# Fitting a nanobody to the helices of Babesia prefoldin subunit 6

A helical surface that mixes methionine, leucine and alanine with charged glutamates sets a binder two tasks at once: it must cover the greasy patches and leave the carboxylates between them with water or a polar partner. This is the problem posed by the site on prefoldin subunit 6 from Babesia, and the binder here is a nanobody.

Target sequence, possibly one domain of the protein: MEALVVEVNALRQQYRDVAAAHSQLLTQQNECTTELEILEDDAKIYKSTGPILTTQSKSDAMMTITKRMEYIAAELEKKSDAMTSLQKSIEDKCRKLDASSAQQNIARSN

Starting nanobody: QVQLQESGGGLVQAGGSLRLSCAASGSDFIIYMMGWYRQAPGKQRELVAAIFSSGSTSYANSVKGRFTISRDNAANTVYLQMNSLKPEDTAVYYCNVIALDESVGFGRYWGQGTQVTVSS

Predicted complex (target, then binder):
Amino acid sequence: MEALVVEVNALRQQYRDVAAAHSQLLTQQNECTTELEILEDDAKIYKSTGPILTTQSKSDAMMTITKRMEYIAAELEKKSDAMTSLQKSIEDKCRKLDASSAQQNIARSN
Amino acid sequence: QVQLQESGGGLVQAGGSLRLSCAASGSDFIIYMMGWYRQAPGKQRELVAAIFSSGSTSYANSVKGRFTISRDNAANTVYLQMNSLKPEDTAVYYCNVIALDESVGFGRYWGQGTQVTVSS
């Protein structure tokens, strides 16, 4: 009983930690999307002043941002999977707690 | 140059489904990301879904669980399966590709857009 309550609370804390990490990754993803939009607009401005140099700098930046977005997408998937697994573990242990409480109540009523 | 051909939009009742497709063609390019943006009247363009060369995907929170992005790498084609459509999904949907073009380098390419209208 008491050990199982401690285990459930530990799993709930792990879930909160992973959920916070997932939320930070969503923020980083939005930042990458914003950077891509800004970069596209700057390319329109630079065409008249130095297209070869501007094109190479834009190309390098787009590759960097795109690779970071790919990394963030993979990390979001991992965090989502971890949250699902933790939620299942919490639900399973909560069912055990409910069963133990019901059996203790039945025994005391008899 | 990368050329994009979109199809699959239209009018559908709320709760219905549509499947968008976008084929990328051209010579001497490598695709790093394919995806869909949408723009409703009076709103800013927003990312709906993206799929990367690794197979990793990204979704807007408003479409998670309802929309599925997938890719046929051999055909350089991306699909967006849109289920449980809502009037709020009404927008012009734009295919977007990030690719390395041999002649100009890394670039971002847009389709001409396809209208999706969801009636209540």
């Amino acid at each position: 009983m008491e050990a199982l309550v401690v285990e459930v609370n530990a799993l709930r804390q792990q879930y909160r930690d992973v959920a916070a990490a997932h939320s930070q990754l969503l923020t980083q993803q939005n930042e990458c999307t914003t950077e891509l939009e800004i970069l596209e607009d700057d390319a329109k401005i630079y065409k008249s002043t130095g297209p070869i140099l501007t094109t190479q700098s834009k190309s390098d930046a787009m590759m960097t941002i795109t690779k970071r977005m790919e990394y963030i997408a993979a990390e979001l998937e991992k965090k989502s999977d971890a949250m699902t697994s933790l939620q299942k573990s919490i639900e399973d242990k909560c069912r055990k707690l409910d069963a133990s409480s019901a059996q203790q109540n039945i025994a005391r009523s008899n | 140059q990368v050329q994009l051909q979109e199809s699959g939009g239209g009018l559908v009742q709320a709760g219905g489904s549509l499947r968008l497709s976008c084929a990328a063609s051209g010579s001497d390019f490598i695709i790093y990301m394919m995806g869909w943006y949408r723009q409703a009247p009076g709103k800013q363009r927003e990312l709906v879904a993206a799929i990367f060369s690794s197979g990793s995907t990204s979704y807007a929170n408003s479409v998670k669980g309802r929309f599925t992005i997938s890719r046929d790498n051999a055909a350089n084609t991306v699909y967006l399966q849109m289920n449980s459509l809502k009037p709020e999904d009404t927008a012009v949907y734009y295919c977007n590709v990030i690719a390395l073009d041999e002649s100009v380098g890394f670039g971002r390419y847009w389709g001409q857009g396809t209208q999706v209208t969801v009636s209540s």

Every structure and every effect on binding described here is predicted by computer, not measured. Residues are numbered sequentially along each chain, without an antibody numbering scheme.

In the starting model, the nanobody's CDR2 loop lays Phe52 against target Met69, Glu70 and Ala73, while Ser54 and Ser58 hydrogen-bond to target Glu70 and Gln29, respectively. From CDR3, Ile98, Phe106 and Arg108 cover a patch that includes target Leu36, Met62, Met63 and Thr66. Framework Trp110 hydrogen-bonds to target Glu40.

In each round, a script applies one or more mutations to the incumbent, the best design so far. Mutations always refer to the nanobody.

## The loops along the methionine-bearing helix

What does Met33Ile/Ser56Asn do to the starting design? The variant is predicted to bind worse, so the start remains the incumbent. Met33 in CDR1 only grazes target Thr66 and Met69, and Ser56 in CDR2 lies loosely beside target Glu70, Ala73, Ala74 and Glu77. The variant cannot be placed reliably on the target. Such light contacts do not explain the setback, and neither mutation can be blamed alone.

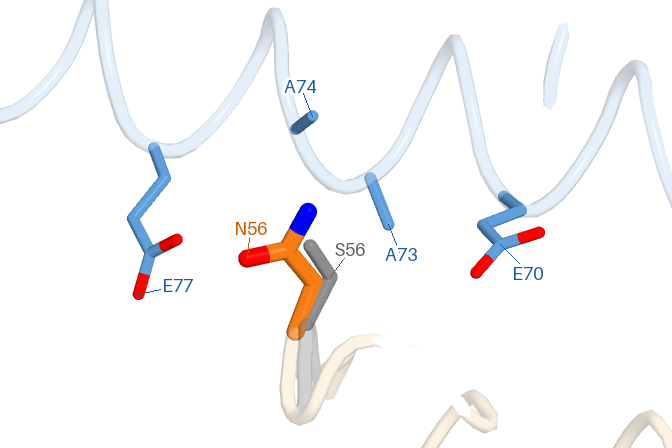
Ser56Asn, overlaid on the earlier pose, with the old side chain in gray, the new one in orange and target Glu70, Ala73, Ala74 and Glu77 in blue. Dashes in these pictures mark polar contacts in a single prediction; the text follows the consensus of the predictions, so the two can differ.

How does Phe106Val fare in CDR3? It comes out ahead in the prediction and becomes the incumbent. Valine keeps the backbone hydrogen bond to target Ser59 and rests against target Ser59, Met62 and Met63, as phenylalanine does. In addition, the nanobody's Tyr32 now meets target Met63. A compact hydrophobic group seems sufficient here, and removing the ring may let CDR1 settle closer.

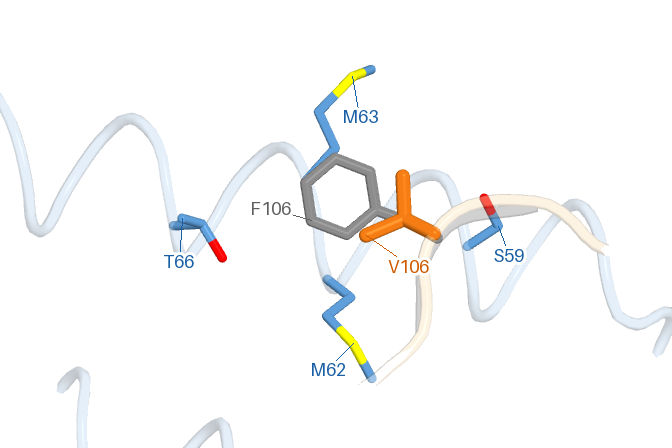
Phe106Val beside target Ser59, Met62, Met63 and Thr66.

What follows from Thr57His in CDR2? Predicted affinity is about the same, and the mutation is not kept. Threonine brushes target Ala73, and histidine adds only a glancing contact with target Glu77. Neither side chain appears to engage the helix enough to matter.

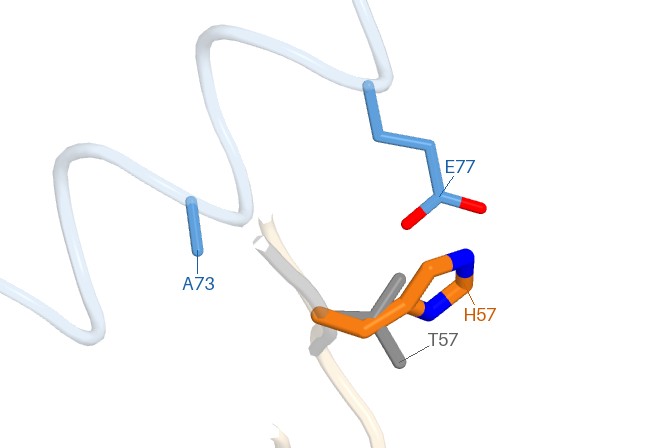
Thr57His with target Ala73 and Glu77.

How does the target receive Phe52Trp/Ser53Ile? This pair is predicted to bind far worse and is dropped. In the incumbent, Phe52 lies across target Thr66, Met69, Glu70 and Ala73, and Ser53 hydrogen-bonds to that same glutamate. No dependable pose emerges for the variant. The larger indole may not fit, and isoleucine has no hydroxyl to offer a carboxylate, but this round cannot separate the two effects.

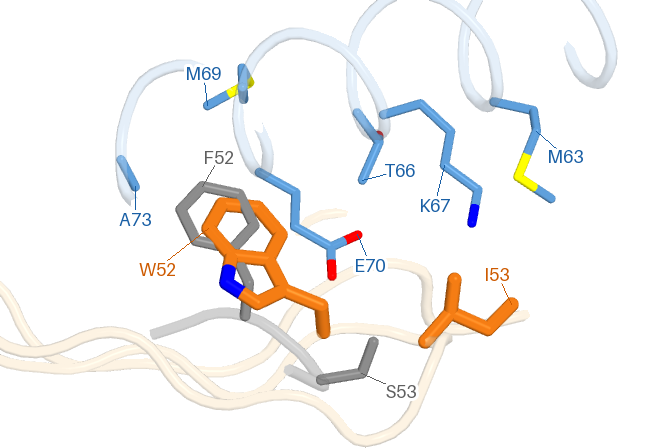
Phe52Trp/Ser53Ile near target Met63, Thr66, Lys67, Met69, Glu70 and Ala73.

Where does Tyr32Trp/Thr57Ser leave the design? It falls far behind in the prediction, and the incumbent stands. The variant has no trustworthy placement, so only the old contacts offer clues. Tyr32 leans on target Met63, whereas Thr57 hardly reaches target Ala73. That makes the CDR1 mutation the likelier cause, although the pair alone cannot establish it.

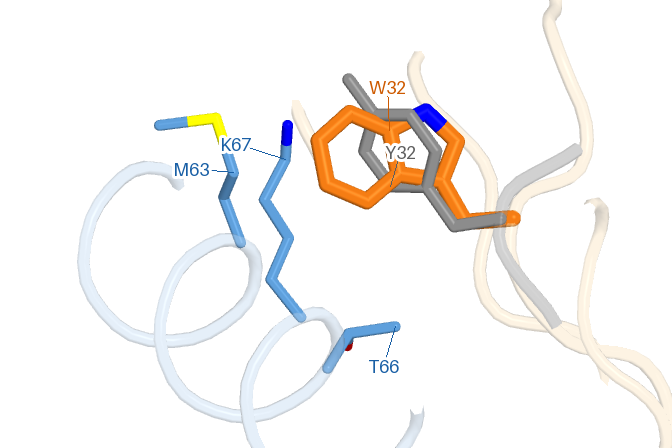
Tyr32Trp with target Met63, Thr66 and Lys67.

What happens with Phe52Lys/Ser58Asn/Gly107Trp? Predicted affinity is far lower, and none of the three is carried forward. Lysine puts a flexible, charged chain where a ring covers target Met69 and Ala73. Asparagine replaces the serine bonded to target Gln29, and tryptophan adds great bulk where glycine skims target Met62. Any of these could explain why the complex no longer takes a convincing shape.

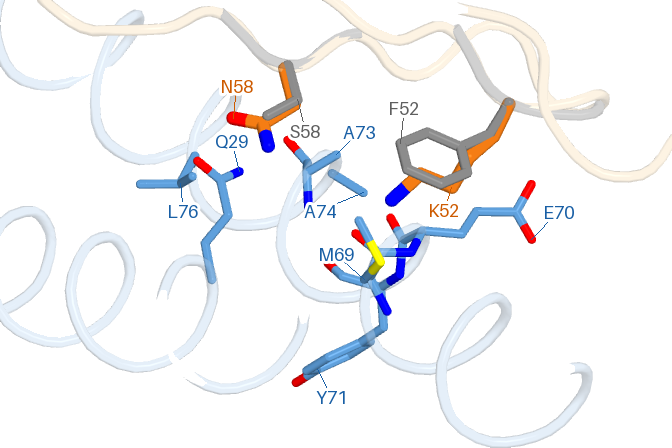
Phe52Lys and Ser58Asn, superimposed on the earlier pose, among target residues including Gln29, Met69, Glu70 and Ala73.

## The edge of CDR2 and the CDR1 contact

Does Ser56Thr make a difference? It comes out about level in the prediction, so serine stays. Threonine's extra methyl group turns a loose approach into packing against target Ala73 and Ala74. Nonpolar carbon is a reasonable match for alanines, but here the closer contact brings no clear predicted gain.

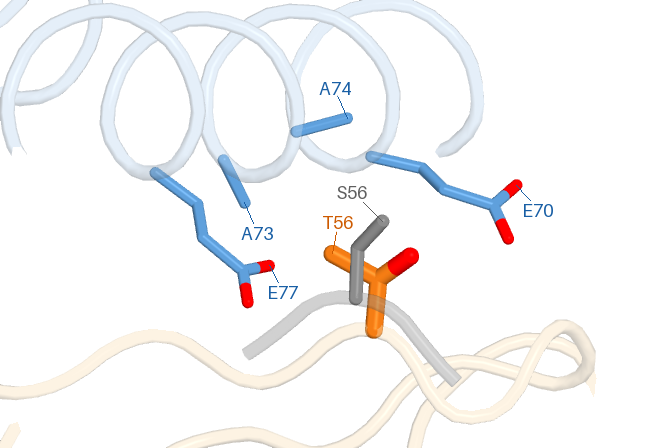
Ser56Thr facing target Glu70, Ala73, Ala74 and Glu77.

What is the effect of Tyr32Asp? The variant is inferior by the score and is set aside. Tyrosine covers target Met63, while the short, charged aspartate finds no lasting partner. The pose also shifts: the nanobody's Arg45 and Arg108 lose their salt bridges to target Glu37, and its Phe52 leaves target Thr66. The contact between ring and methionine may therefore help orient the whole nanobody.

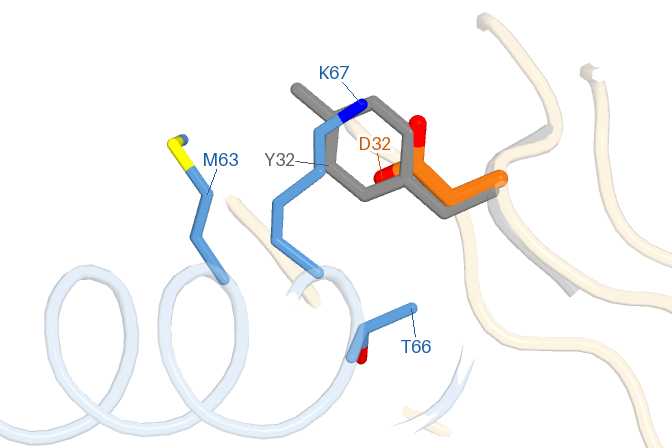
Tyr32Asp beside target Met63, Thr66 and Lys67.

How does Thr57Leu compare? It is predicted to bind about as well as the incumbent, which is retained. Leucine, like threonine, makes only faint contact with target Ala73. A hydrophobic side chain generally pays off when it is buried, and this one seems to find little to cover.

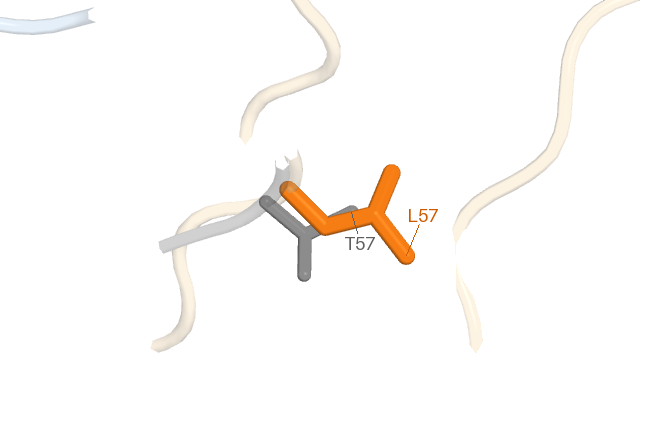
Thr57Leu, with no target residue near enough to be drawn.

What does Tyr32Trp do on its own? It is predicted to bind far worse, so tyrosine is kept. In place of a model with Tyr32 against target Met63, there is no reliable pose. This mutation is thus enough to cause a large drop without Thr57Ser. Since aspartate also fares poorly, the position seems to need a ring of about tyrosine's size and shape.

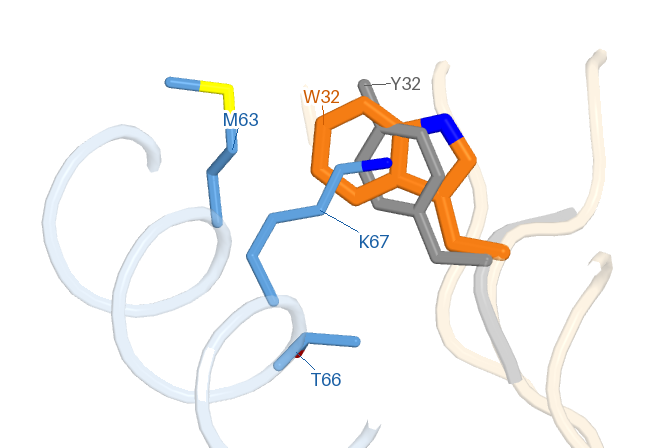
The single mutation Tyr32Trp near target Met63, Thr66 and Lys67.

What comes of Thr57Lys/Ser58Thr/Val104Thr? Predicted affinity is higher, and all three enter the incumbent. Lys57 makes a backbone hydrogen bond with target Glu77, where threonine only brushes target Ala73. Thr58 trades serine's bond to target Gln29 for packing against that alanine. In CDR3, Thr104 just reaches target Thr55, whereas valine has no stable contact, and framework Lys64 gains a hydrogen bond to target Ser80. The interface appears to extend farther along the helix, but no single mutation can take the credit.

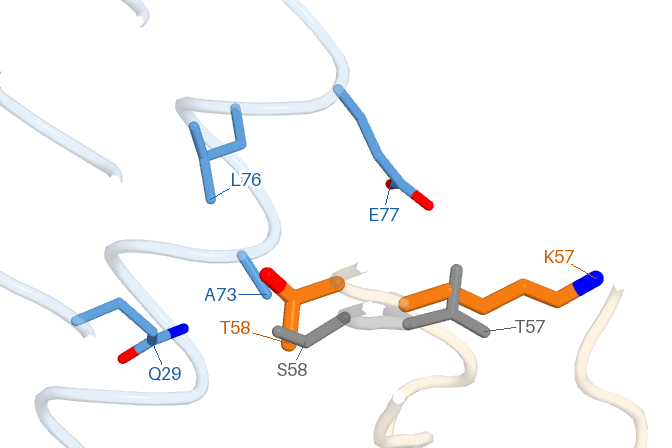
Thr57Lys and Ser58Thr with target Gln29, Ala73, Leu76 and Glu77.

## CDR2 over target Glu70, CDR3 beside target Glu40

How does Phe52Gln perform? It is far inferior by the score and is discarded. Phenylalanine spans target Thr66, Met69, Glu70 and Ala73, while the glutamine variant has no credible placement. This time the loss belongs to position 52 alone. A flexible polar amide probably cannot replace a flat nonpolar face against this stretch of helix.

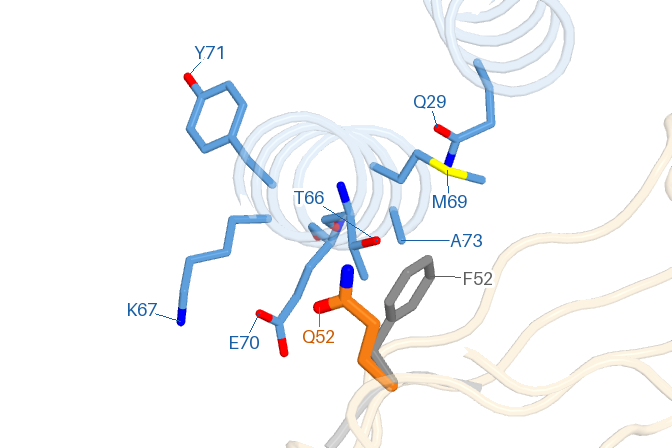
Phe52Gln, laid onto the earlier pose, with target residues including Thr66, Met69, Glu70 and Ala73.

What does Lys57Arg change? Predicted affinity barely moves, and lysine remains. Arginine keeps the positive charge but loses the backbone hydrogen bond with target Glu77 and merely skims target Ala73. Elsewhere, the nanobody's Trp110 settles against target Glu40. Either these changes offset each other or the lost bond contributes little.

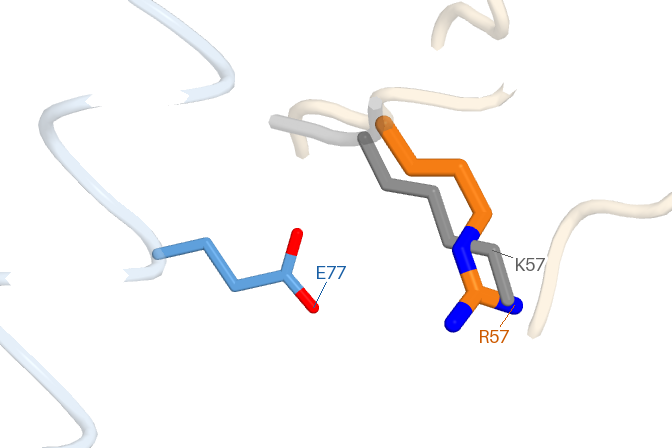
Lys57Arg near target Glu77.

Where does Phe52His land? It comes out far behind in the prediction, leaving the incumbent in place. Histidine retains a flat ring, but one smaller and more polar than the phenyl group on target Met69 and Ala73, and the model finds no secure arrangement. Aromatic character alone seems insufficient, with size and hydrophobicity probably both counting.

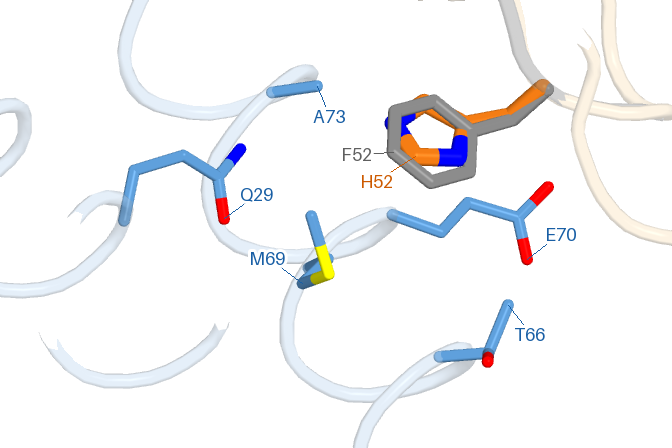
Phe52His, overlaid on the earlier pose, near target Gln29, Thr66, Met69, Glu70 and Ala73.

What results from Phe52Pro/Ser54Gly/Ser56Glu? The variant is predicted to bind far worse and is not adopted. It yields no dependable pose, and there are several possible reasons. Proline removes the phenyl ring and constrains the backbone, while glycine removes a hydroxyl bonded to target Glu70. Glutamate replaces a serine resting on target Ala73, bringing negative charge toward target Glu70 and Glu77.

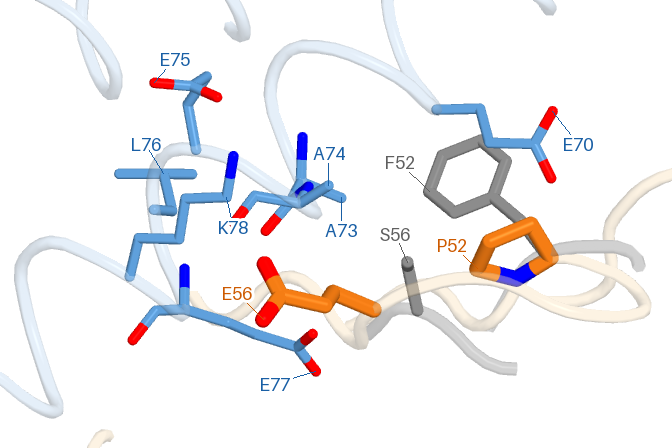
Phe52Pro and Ser56Glu, superimposed on the earlier pose, beside target residues including Glu70, Ala73, Ala74 and Glu77.

How does Ser56Ile/Arg108Gln fare? It is superior by the score and becomes the incumbent. Ile56 extends serine's contact with target Ala73 to target Glu70 and Ala74. Gln108 still lies against target Leu36 and Met62, with a hydrogen bond replacing arginine's salt bridge to target Glu40. The nanobody's Leu47 now meets target Gln29, and its Thr58 hydrogen-bonds to the same residue. In exchange, Ser54 loses its packing and backbone bond to target Glu70, and Lys57 its backbone bond to target Glu77. Fuller cover of the alanines may help, but neither mutation is tested alone, and the added packing of Ser56Thr makes no clear difference.

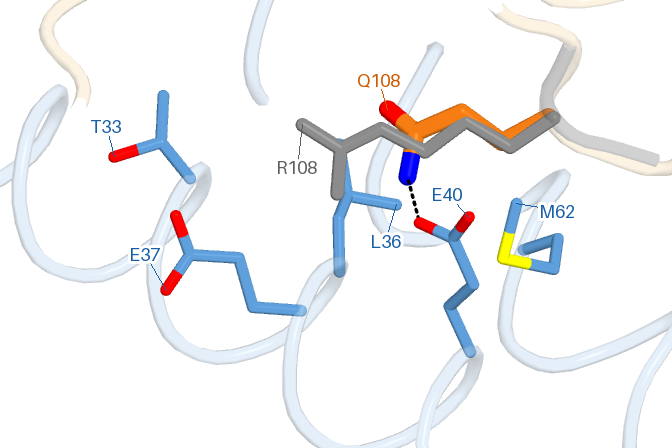
Arg108Gln with target Thr33, Leu36, Glu37, Glu40 and Met62.

## The interface as a whole

The best design carries Ser56Ile/Thr57Lys/Ser58Thr/Val104Thr/Phe106Val/Arg108Gln. It is predicted to bind far better than the start, with moderate confidence in the modelled interface.

Its sequence: QVQLQESGGGLVQAGGSLRLSCAASGSDFIIYMMGWYRQAPGKQRELVAAIFSSGIKTYANSVKGRFTISRDNAANTVYLQMNSLKPEDTAVYYCNVIALDESTGVGQYWGQGTQVTVSS

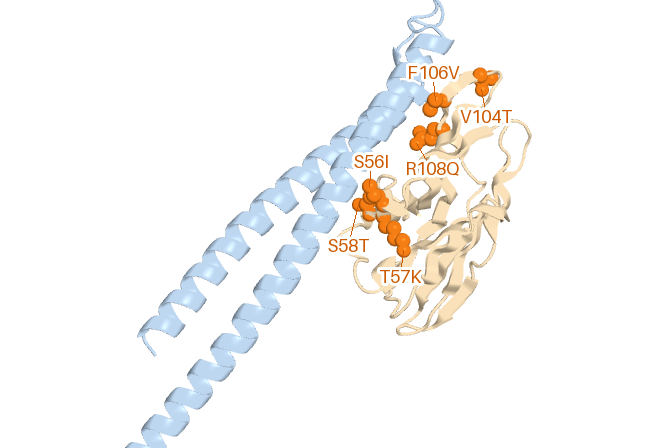
The whole final complex, with the target in pale blue, the nanobody in pale orange and the side chains that differ from the start as orange spheres.

Above all, the predictions favor keeping two nanobody rings: Phe52 on target Met69, Glu70 and Ala73, and Tyr32 on target Met63. At binder position 106, they prefer compact valine to phenylalanine against target Ser59, Met62 and Met63.

With less certainty, because the mutations arrive in groups, they favor branched side chains at 56 and 58 around target Ala73, and accept a neutral glutamine at 108 that covers target Leu36 and Met62 while bonding to target Glu40. The best model also has hydrogen bonds from Ser54, Lys64 and Trp110 to target Glu70, Ser80 and Glu40, respectively, and places Tyr37 on target Thr33 and Ile98 on target Thr66, though none of these is tested individually. Binder position 57 tolerates varied side chains.

The predictions argue against polar replacements for Phe52, and every combination that alters it also falls far behind. They likewise disfavor exchanging Tyr32 for either a short acid or a bulkier ring. What they favor is closely sized nonpolar cover for the target's methionines and alanines, with hydrogen-bond donors beside its glutamates.